# A helical minibinder against a Bacillota viral A-type inclusion protein

The starting design is a 94-residue minibinder that lays two helices against a mostly helical, leucine-rich surface of its target, a viral A-type inclusion protein from Bacillota (possibly a single domain). The second helix supplies most of the interface, combining nonpolar packing with salt bridges.

Target sequence: MENNEKKLSELKNDLERAKNLKYKAEARLENLNKQQEELISELKELDVNPDELDNEIQNLEQEINNLFKKANELLPKDILNSNLK

Starting design: DLEEIIEILEEMAKERRREMEETLEKIDIVIRALYSAIKLSKKTGSDEKKVAEAEEVVAKLEKAREKYSSRFSVFIRLSSLILKALKEVEEEES

All structures and binding outcomes here are computed, not measured. Target residues are marked as such, and all others belong to the binder. Each trial mutates the incumbent, the best design so far.

## I27K+A64T+R71K+L78Y

Ile27 and Ala64 meet target Ile64, Arg71 pairs with target Glu56, and Leu78 touches target Leu39. Does this variant improve binding?

No, a regression is predicted. Lys71 keeps the salt bridge and Tyr78 reaches target Pro50, but the binder shifts and Arg16 loses target Glu61. Extra bulk at 64 or 78 may disturb the fit.

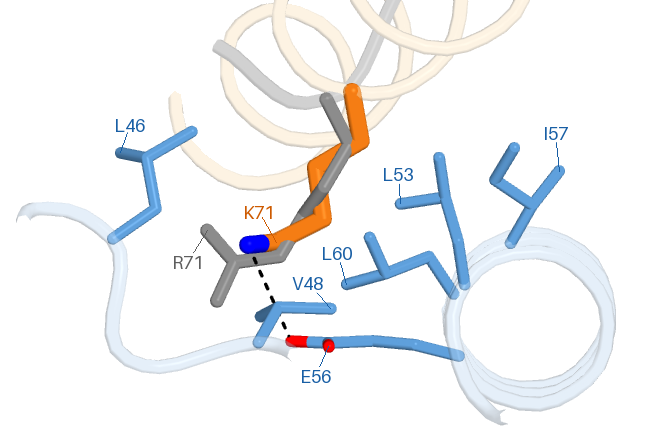
R71K, with the old side chain gray, the new one orange, and target residues including Leu53, Glu56 and Leu60 blue. Here and below, any dashes link polar atoms that lie close in one sampled model; some don't hold up in repeat predictions, and the text doesn't count them.

## K26A+I31L+S70E+V74P

Lys26 touches target Phe68 and Leu84, Ser70 target Leu46, and Val74 target Leu43; Ile31 has no steady partner. Are these mutations harmful or helpful to the complex?

Harmful, in the prediction. Ala26 loses target Leu84, and Glu70 disengages. Pro74 keeps its contact, but proline lacks a backbone amide hydrogen and may distort the helix.

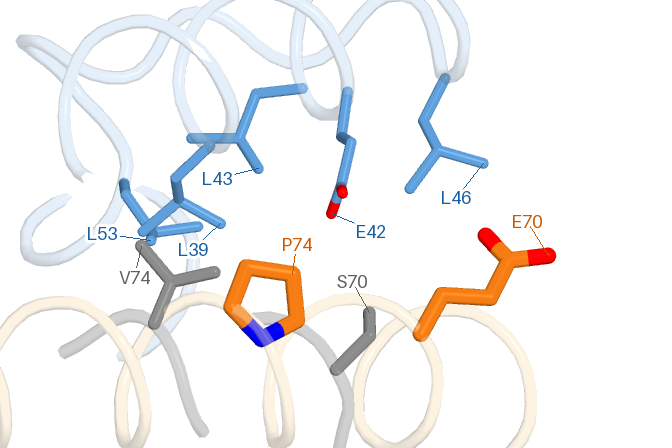
V74P and S70E with target Glu42, Leu43 and Leu46.

## A33E+E91Q

Ala33 rests on target Leu75, and Glu91 pairs with target Arg28. Does the change favor or disfavor binding?

It is predicted to do neither. Glu33 adds target Ile79 and Leu80 and a hydrogen bond to target Asn83, while Gln91 loses the salt bridge. Gain and loss may cancel, or both may matter little.

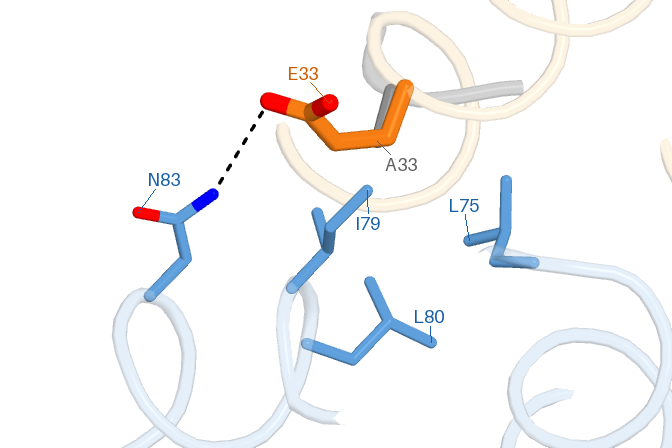
A33E with target Leu75, Ile79, Leu80 and Asn83.

## I29Q+V30A+F75L+L81Y

Ile29 touches target Asn83, Val30 target Phe68 and Leu84, and Phe75 target Ile57. Leu81 lies among target Leu32, Gln35, Gln36 and Leu39. With only these differences, would binding remain the same?

Yes, predicted binding is about the same. Gln29 disengages and Ala30 loses target Leu84, but Leu75 adds target Leu53 and Tyr81 keeps leucine's partners. Enough packing apparently survives.

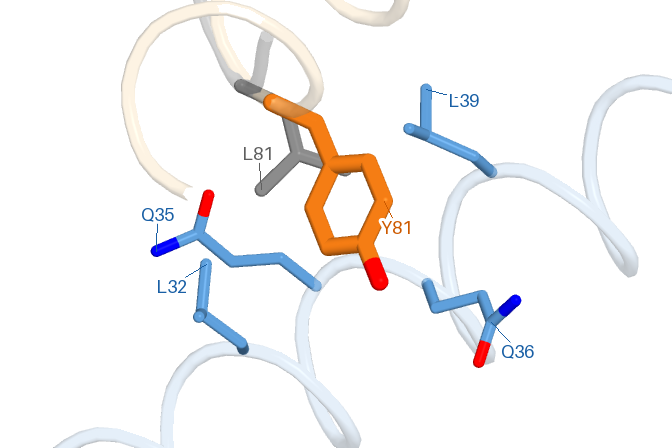
L81Y with target Leu32, Gln35, Gln36 and Leu39.

## R16Y+I29T+V30L+R77M

Arg16 pairs with target Glu61, and Arg77 with target Glu38 and Glu42. Ile29 meets target Asn83, and Val30 target Phe68 and Leu84. Is the variant a better binder, worse, or equivalent?

A worse binder, as modelled. Thr29 adds target Leu84 and Leu30 adds target Ala71, but both arginines' salt bridges vanish. The new packing may not repay the lost charge pairing.

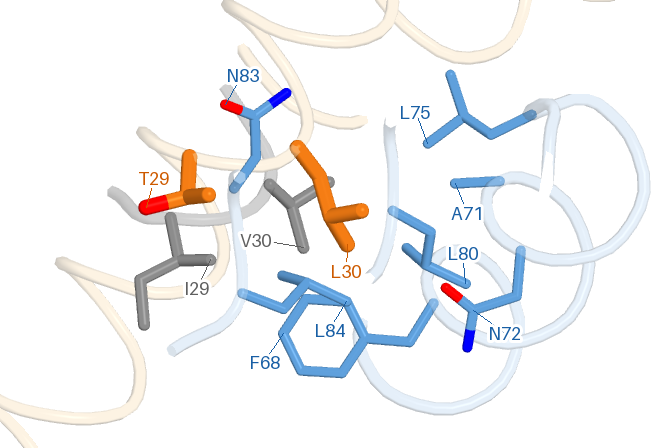
V30L and I29T with target Phe68, Ala71, Asn83 and Leu84.

## K84N+E88M

Lys84 lies against target Leu32, and Glu88 against target Arg28. Do these mutations strengthen or weaken the complex?

They are predicted to do neither. Asn84 only grazes the target, while Met88 still meets target Arg28. Lysine's packing at 84 seems dispensable.

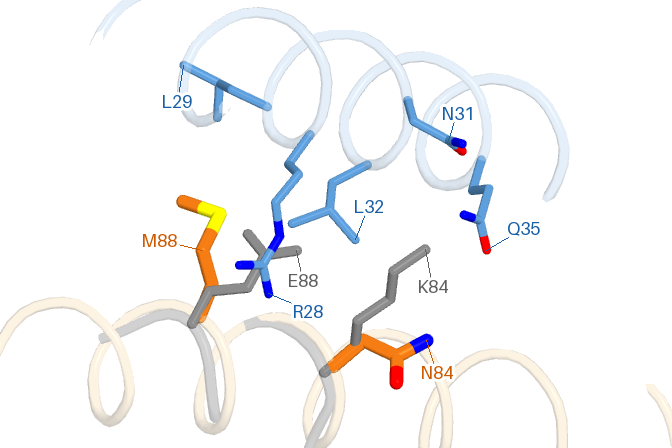
E88M and K84N with target Arg28, Leu29 and Leu32.

## A33K+K84Q

Ala33 contacts target Leu75, and Lys84 target Leu32. Is this variant an improvement?

No, computed binding is neither better nor worse. Gln84 keeps its partner, and Lys33 adds target Ile79 and a hydrogen bond to the backbone of target Leu80, while Ile29 and Lys50 lose contacts. Position 33 appears to accept either charge.

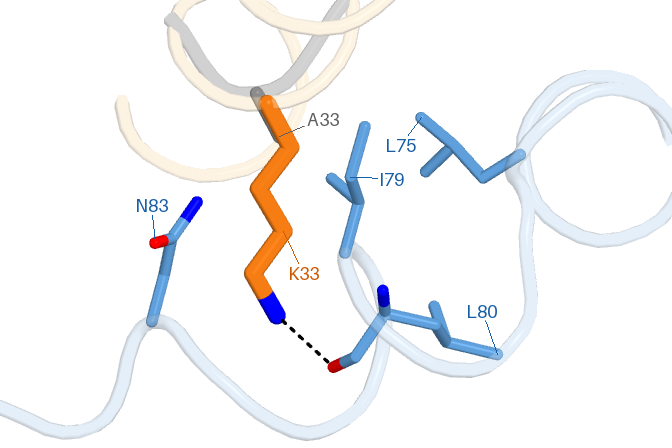
A33K with target Leu75, Ile79 and Leu80.

## K50E+L61I+R77Y+L81H

Lys50 touches target Leu74, and Leu61 target Leu67 and Phe68. Arg77 pairs with target Glu38 and Glu42, while Leu81 spans target Leu32 to Leu39. Is the change harmful or helpful?

It is predicted to be harmful. Glu50 disengages, Ile61 loses target Phe68, Tyr77 trades the salt bridges for target Leu39, and His81 retains only target Gln35. Lost packing and lost charge pairing could both contribute.

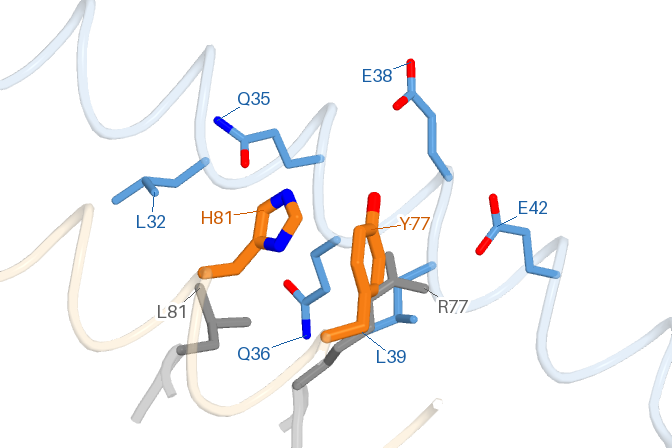
R77Y and L81H with target Gln35, Glu38, Leu39 and Glu42.

## V30L+A33T+V74F+K84Y

Val30 meets target Phe68 and Leu84, Ala33 target Leu75, Val74 target Leu43, and Lys84 target Leu32. Do these mutations favor or disfavor binding?

They disfavor predicted binding. Phe74 spreads onto target Glu42, Leu46, Val48 and Leu53, Leu30 exchanges target Leu84 for target Ala71, and the other two keep their partners. These contacts do not readily explain the decline, though crowding at 30 or 74 is possible.

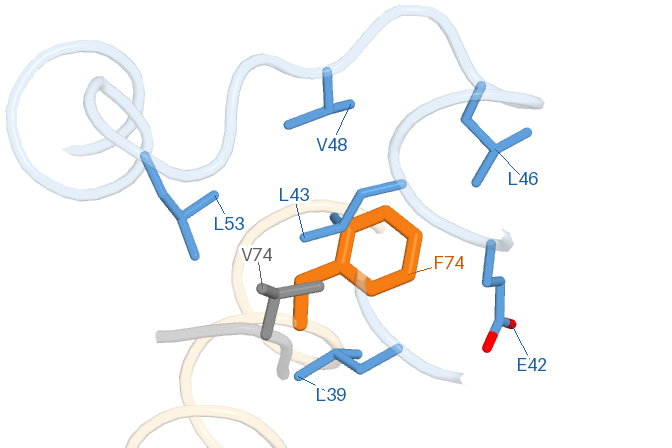
V74F with target Glu42, Leu43, Leu46, Val48 and Leu53.

## M20S+R71E

Met20 touches target Ile57. Arg71 lies along target Val48, Leu53 and Ile57 and pairs with target Glu56. If only these two changed, would binding remain the same?

Yes, roughly, in the prediction. Ser20 disengages, and Glu71 preserves the packing despite the like charge of nearby target Glu56. Packing may matter more than charge at 71, although a new salt bridge from Arg16 to target Asp54 could be compensating.

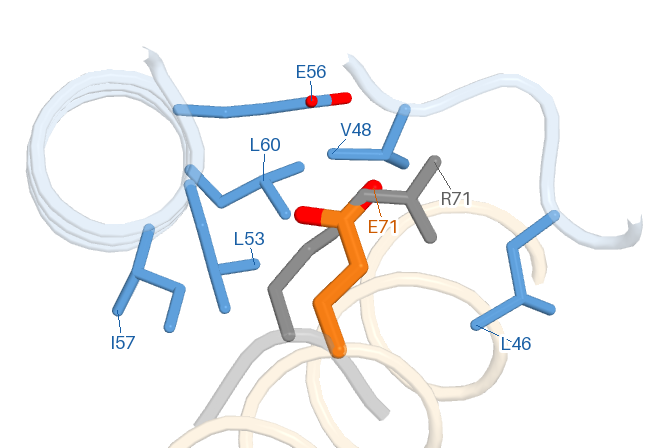
R71E with target Val48, Leu53, Glu56 and Ile57.

## Y68N+F75H

Tyr68 contacts target Leu60 and Ile64 and hydrogen-bonds to target Glu61, while Phe75 rests on target Ile57. Is this binder better, worse, or equivalent?

Equivalent, as computed. Asn68 keeps only target Ile64, whereas His75 adds target Leu53 and a hydrogen bond to target Asp54. Tyrosine's interactions appear replaceable.

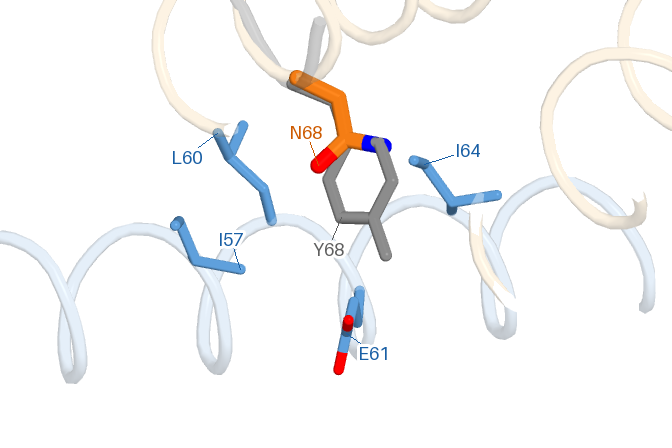
Y68N with target Leu60, Glu61 and Ile64.

## K26A+R32S+A33L+S70V

Lys26 touches target Phe68 and Leu84, Ala33 target Leu75, and Ser70 target Leu46; Arg32 has no lasting contact. Does this set strengthen or weaken the complex?

Neither, according to the prediction. Ala26 loses target Leu84, Ser32 stays unengaged, and Leu33 and Val70 keep their partners. This suggests that K26A alone does not explain the earlier decline alongside I31L+S70E+V74P.

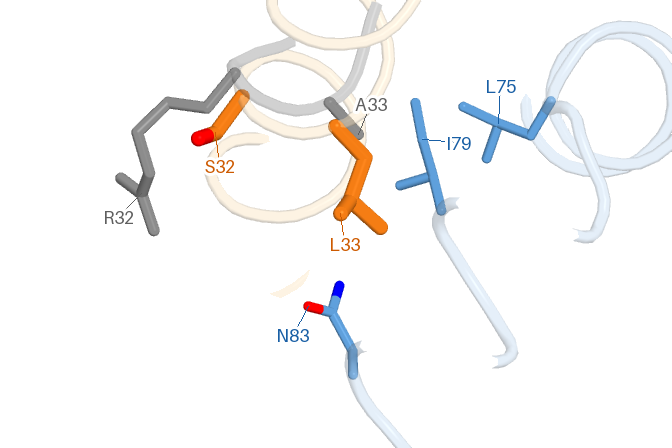
A33L and R32S with target Leu75, Ile79 and Asn83.

## R16I+M20N+A64D+R71G

Arg16 pairs with target Glu61, Met20 touches target Ile57, and Ala64 faces target Ile64. Arg71 combines nonpolar packing with a salt bridge to target Glu56. Does this variant improve binding?

No, a large regression is predicted. Ile16 and Asn20 disengage, Gly71 scarcely reaches the target, and Asp64 sits against target Leu60, Ile64 and the like-charged Glu63. Plausible causes include an acid in unfavorable surroundings and a glycine that removes packing and loosens the helix.

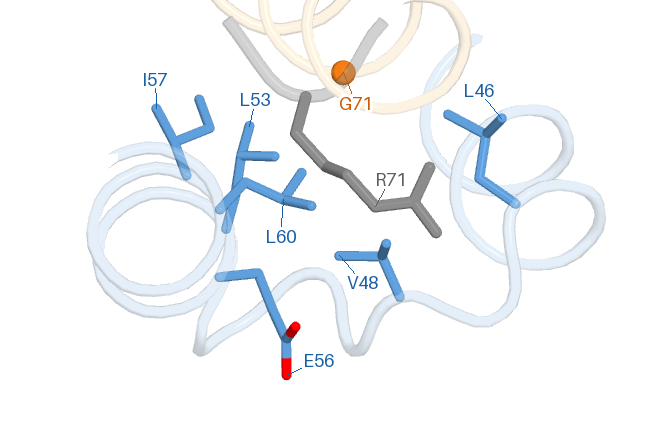
R71G with target Val48, Leu53, Glu56 and Ile57.

## K84Q+E88T

Lys84 touches target Leu32, and Glu88 touches target Arg28. Is this pair harmful or helpful to the complex?

Helpful, in the prediction, and the variant becomes the incumbent. Gln84 keeps its partner, while Thr88 hydrogen-bonds to target Arg28 and adds target Ala25 and Leu29. Elsewhere, Arg16 switches from target Glu61 to target Asp54. Threonine's hydroxyl and methyl groups may suit this mixed polar and nonpolar patch. The neutral result of A33K+K84Q also points toward Thr88, but neither mutation is tested alone.

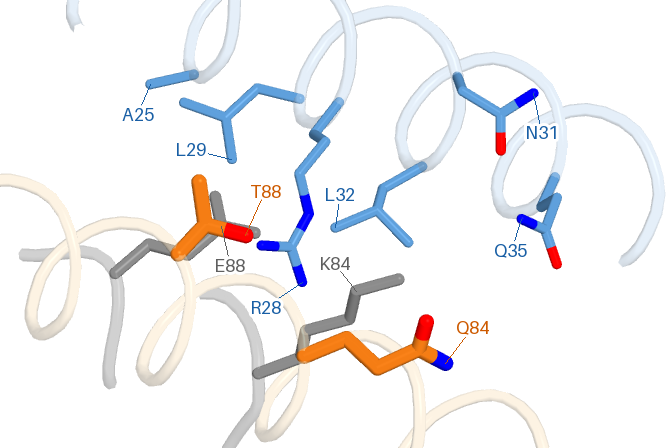
E88T and K84Q with target Ala25, Arg28, Leu29 and Leu32.

## L34W+L78I+Q84D+A85F

Leu34 meets target Ala71 and Leu75, Leu78 target Leu39, and Gln84 target Leu32. Ala85 grazes target Leu29 and Leu32. Do these mutations favor or disfavor binding?

They strongly disfavor predicted binding. Trp34 adds target Leu74 and Phe85 settles onto both its leucines, but Ile78 and Asp84 make only faint contact, and Thr88 loses target Ala25. The large rings may prop the helices away from the target.

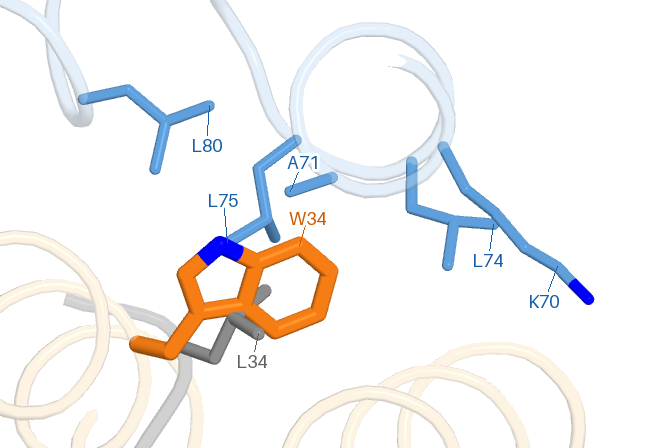
L34W with target Ala71, Leu74 and Leu75.

## E19S+I29T+Y68L+V74I

In the incumbent, Glu19 has no steady partner and Ile29 brushes target Asn83. Tyr68 touches target Ile57, Leu60 and Ile64 and hydrogen-bonds to target Glu61, while Val74 meets target Leu39, Glu42 and Leu43. With only these differences, would binding remain the same?

No, it is predicted to increase, and all four mutations join the incumbent. Ser19 stays unengaged, Thr29 settles on target Asn83, Leu68 keeps target Leu60 and Ile64, and Ile74 keeps target Glu42 and Leu43. Met20, Arg71 and Phe75 gain contacts. Aliphatic side chains at 68 and 74 may let their neighbors seat better, but the contacts single out no cause.

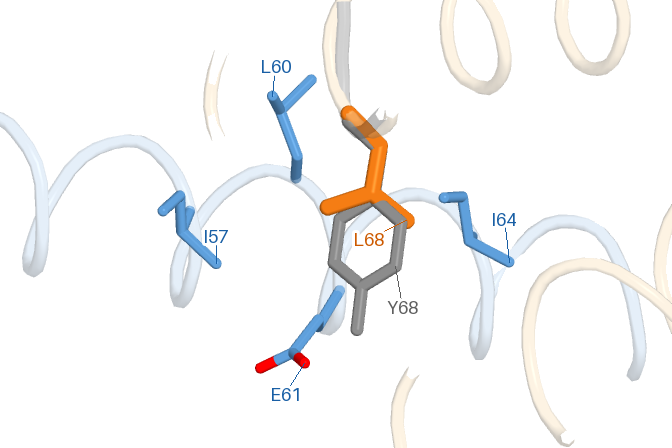
Y68L with target Ile57, Leu60, Glu61 and Ile64.

## A37F+F75S

Ala37 skims target Leu75 and Pro76, and Phe75 covers target Leu53, Asp54 and Ile57. Does the change strengthen or weaken the complex?

It is predicted to do neither, so the incumbent stays. Phe37 lies against target Leu75, Pro76 and Ile79, while Ser75 loses target Ile57 but hydrogen-bonds to target Asp54. Packing gained at one site may offset packing lost at the other.

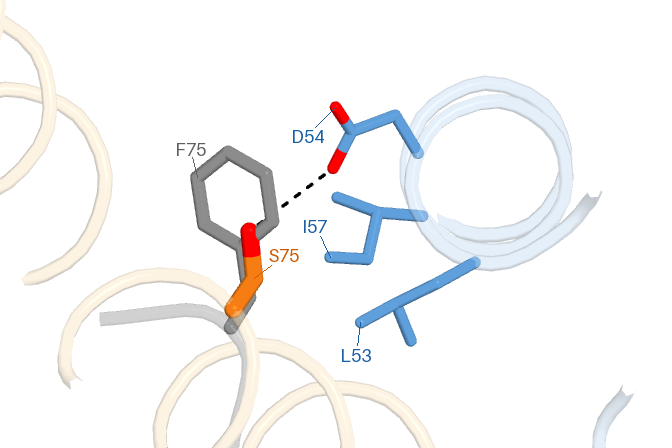
F75S with target Leu53, Asp54 and Ile57.

## What this target wants from a binder

The design with the best predicted binding carries E19S+I29T+Y68L+V74I+K84Q+E88T, and its interface is modelled with confidence.

Final design: DLEEIIEILEEMAKERRRSMEETLEKIDTVIRALYSAIKLSKKTGSDEKKVAEAEEVVAKLEKAREKLSSRFSIFIRLSSLILQALKTVEEEES

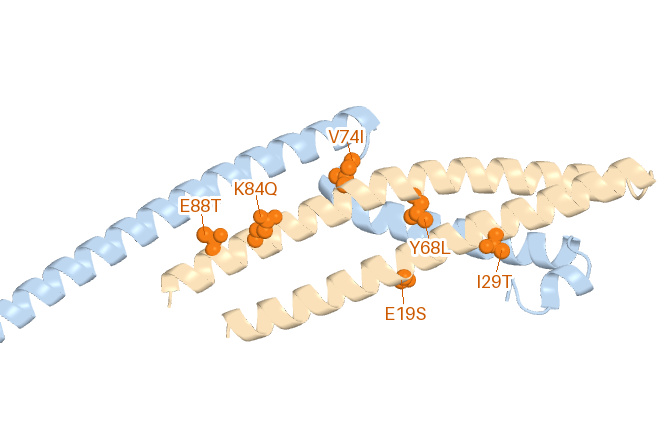
The final complex, with the target pale blue, the binder pale orange, and side chains that differ from the start as orange spheres.

The predictions favor a long, closely fitted nonpolar face. Ile27, Val30, Leu34 and Leu61 cover the stretch from target Ile64 to Leu75, while Ile74, Leu78 and Leu81 cover the region around target Leu39 and Leu43. Because mutations come in groups, preferences at single positions are inferences: a small alanine at 64, leucine at 68 and 78, isoleucine at 74, and nothing larger than valine at 30.

Among polar residues, they favor Arg77 opposite target Glu42, a side chain at 71 long enough to reach target Leu53 and Ile57, and Gln84 with Thr88 around target Arg28. Positions 33 and 75 accept varied chemistry without a clear gain.

The predictions argue against proline or glycine within the second helix, aspartate at 64 or 84, loss of Arg77, and large rings at 34, 74, 78 or 85, each seen only in variants that fare worse. A side chain that touches more of the target does not necessarily improve predicted binding.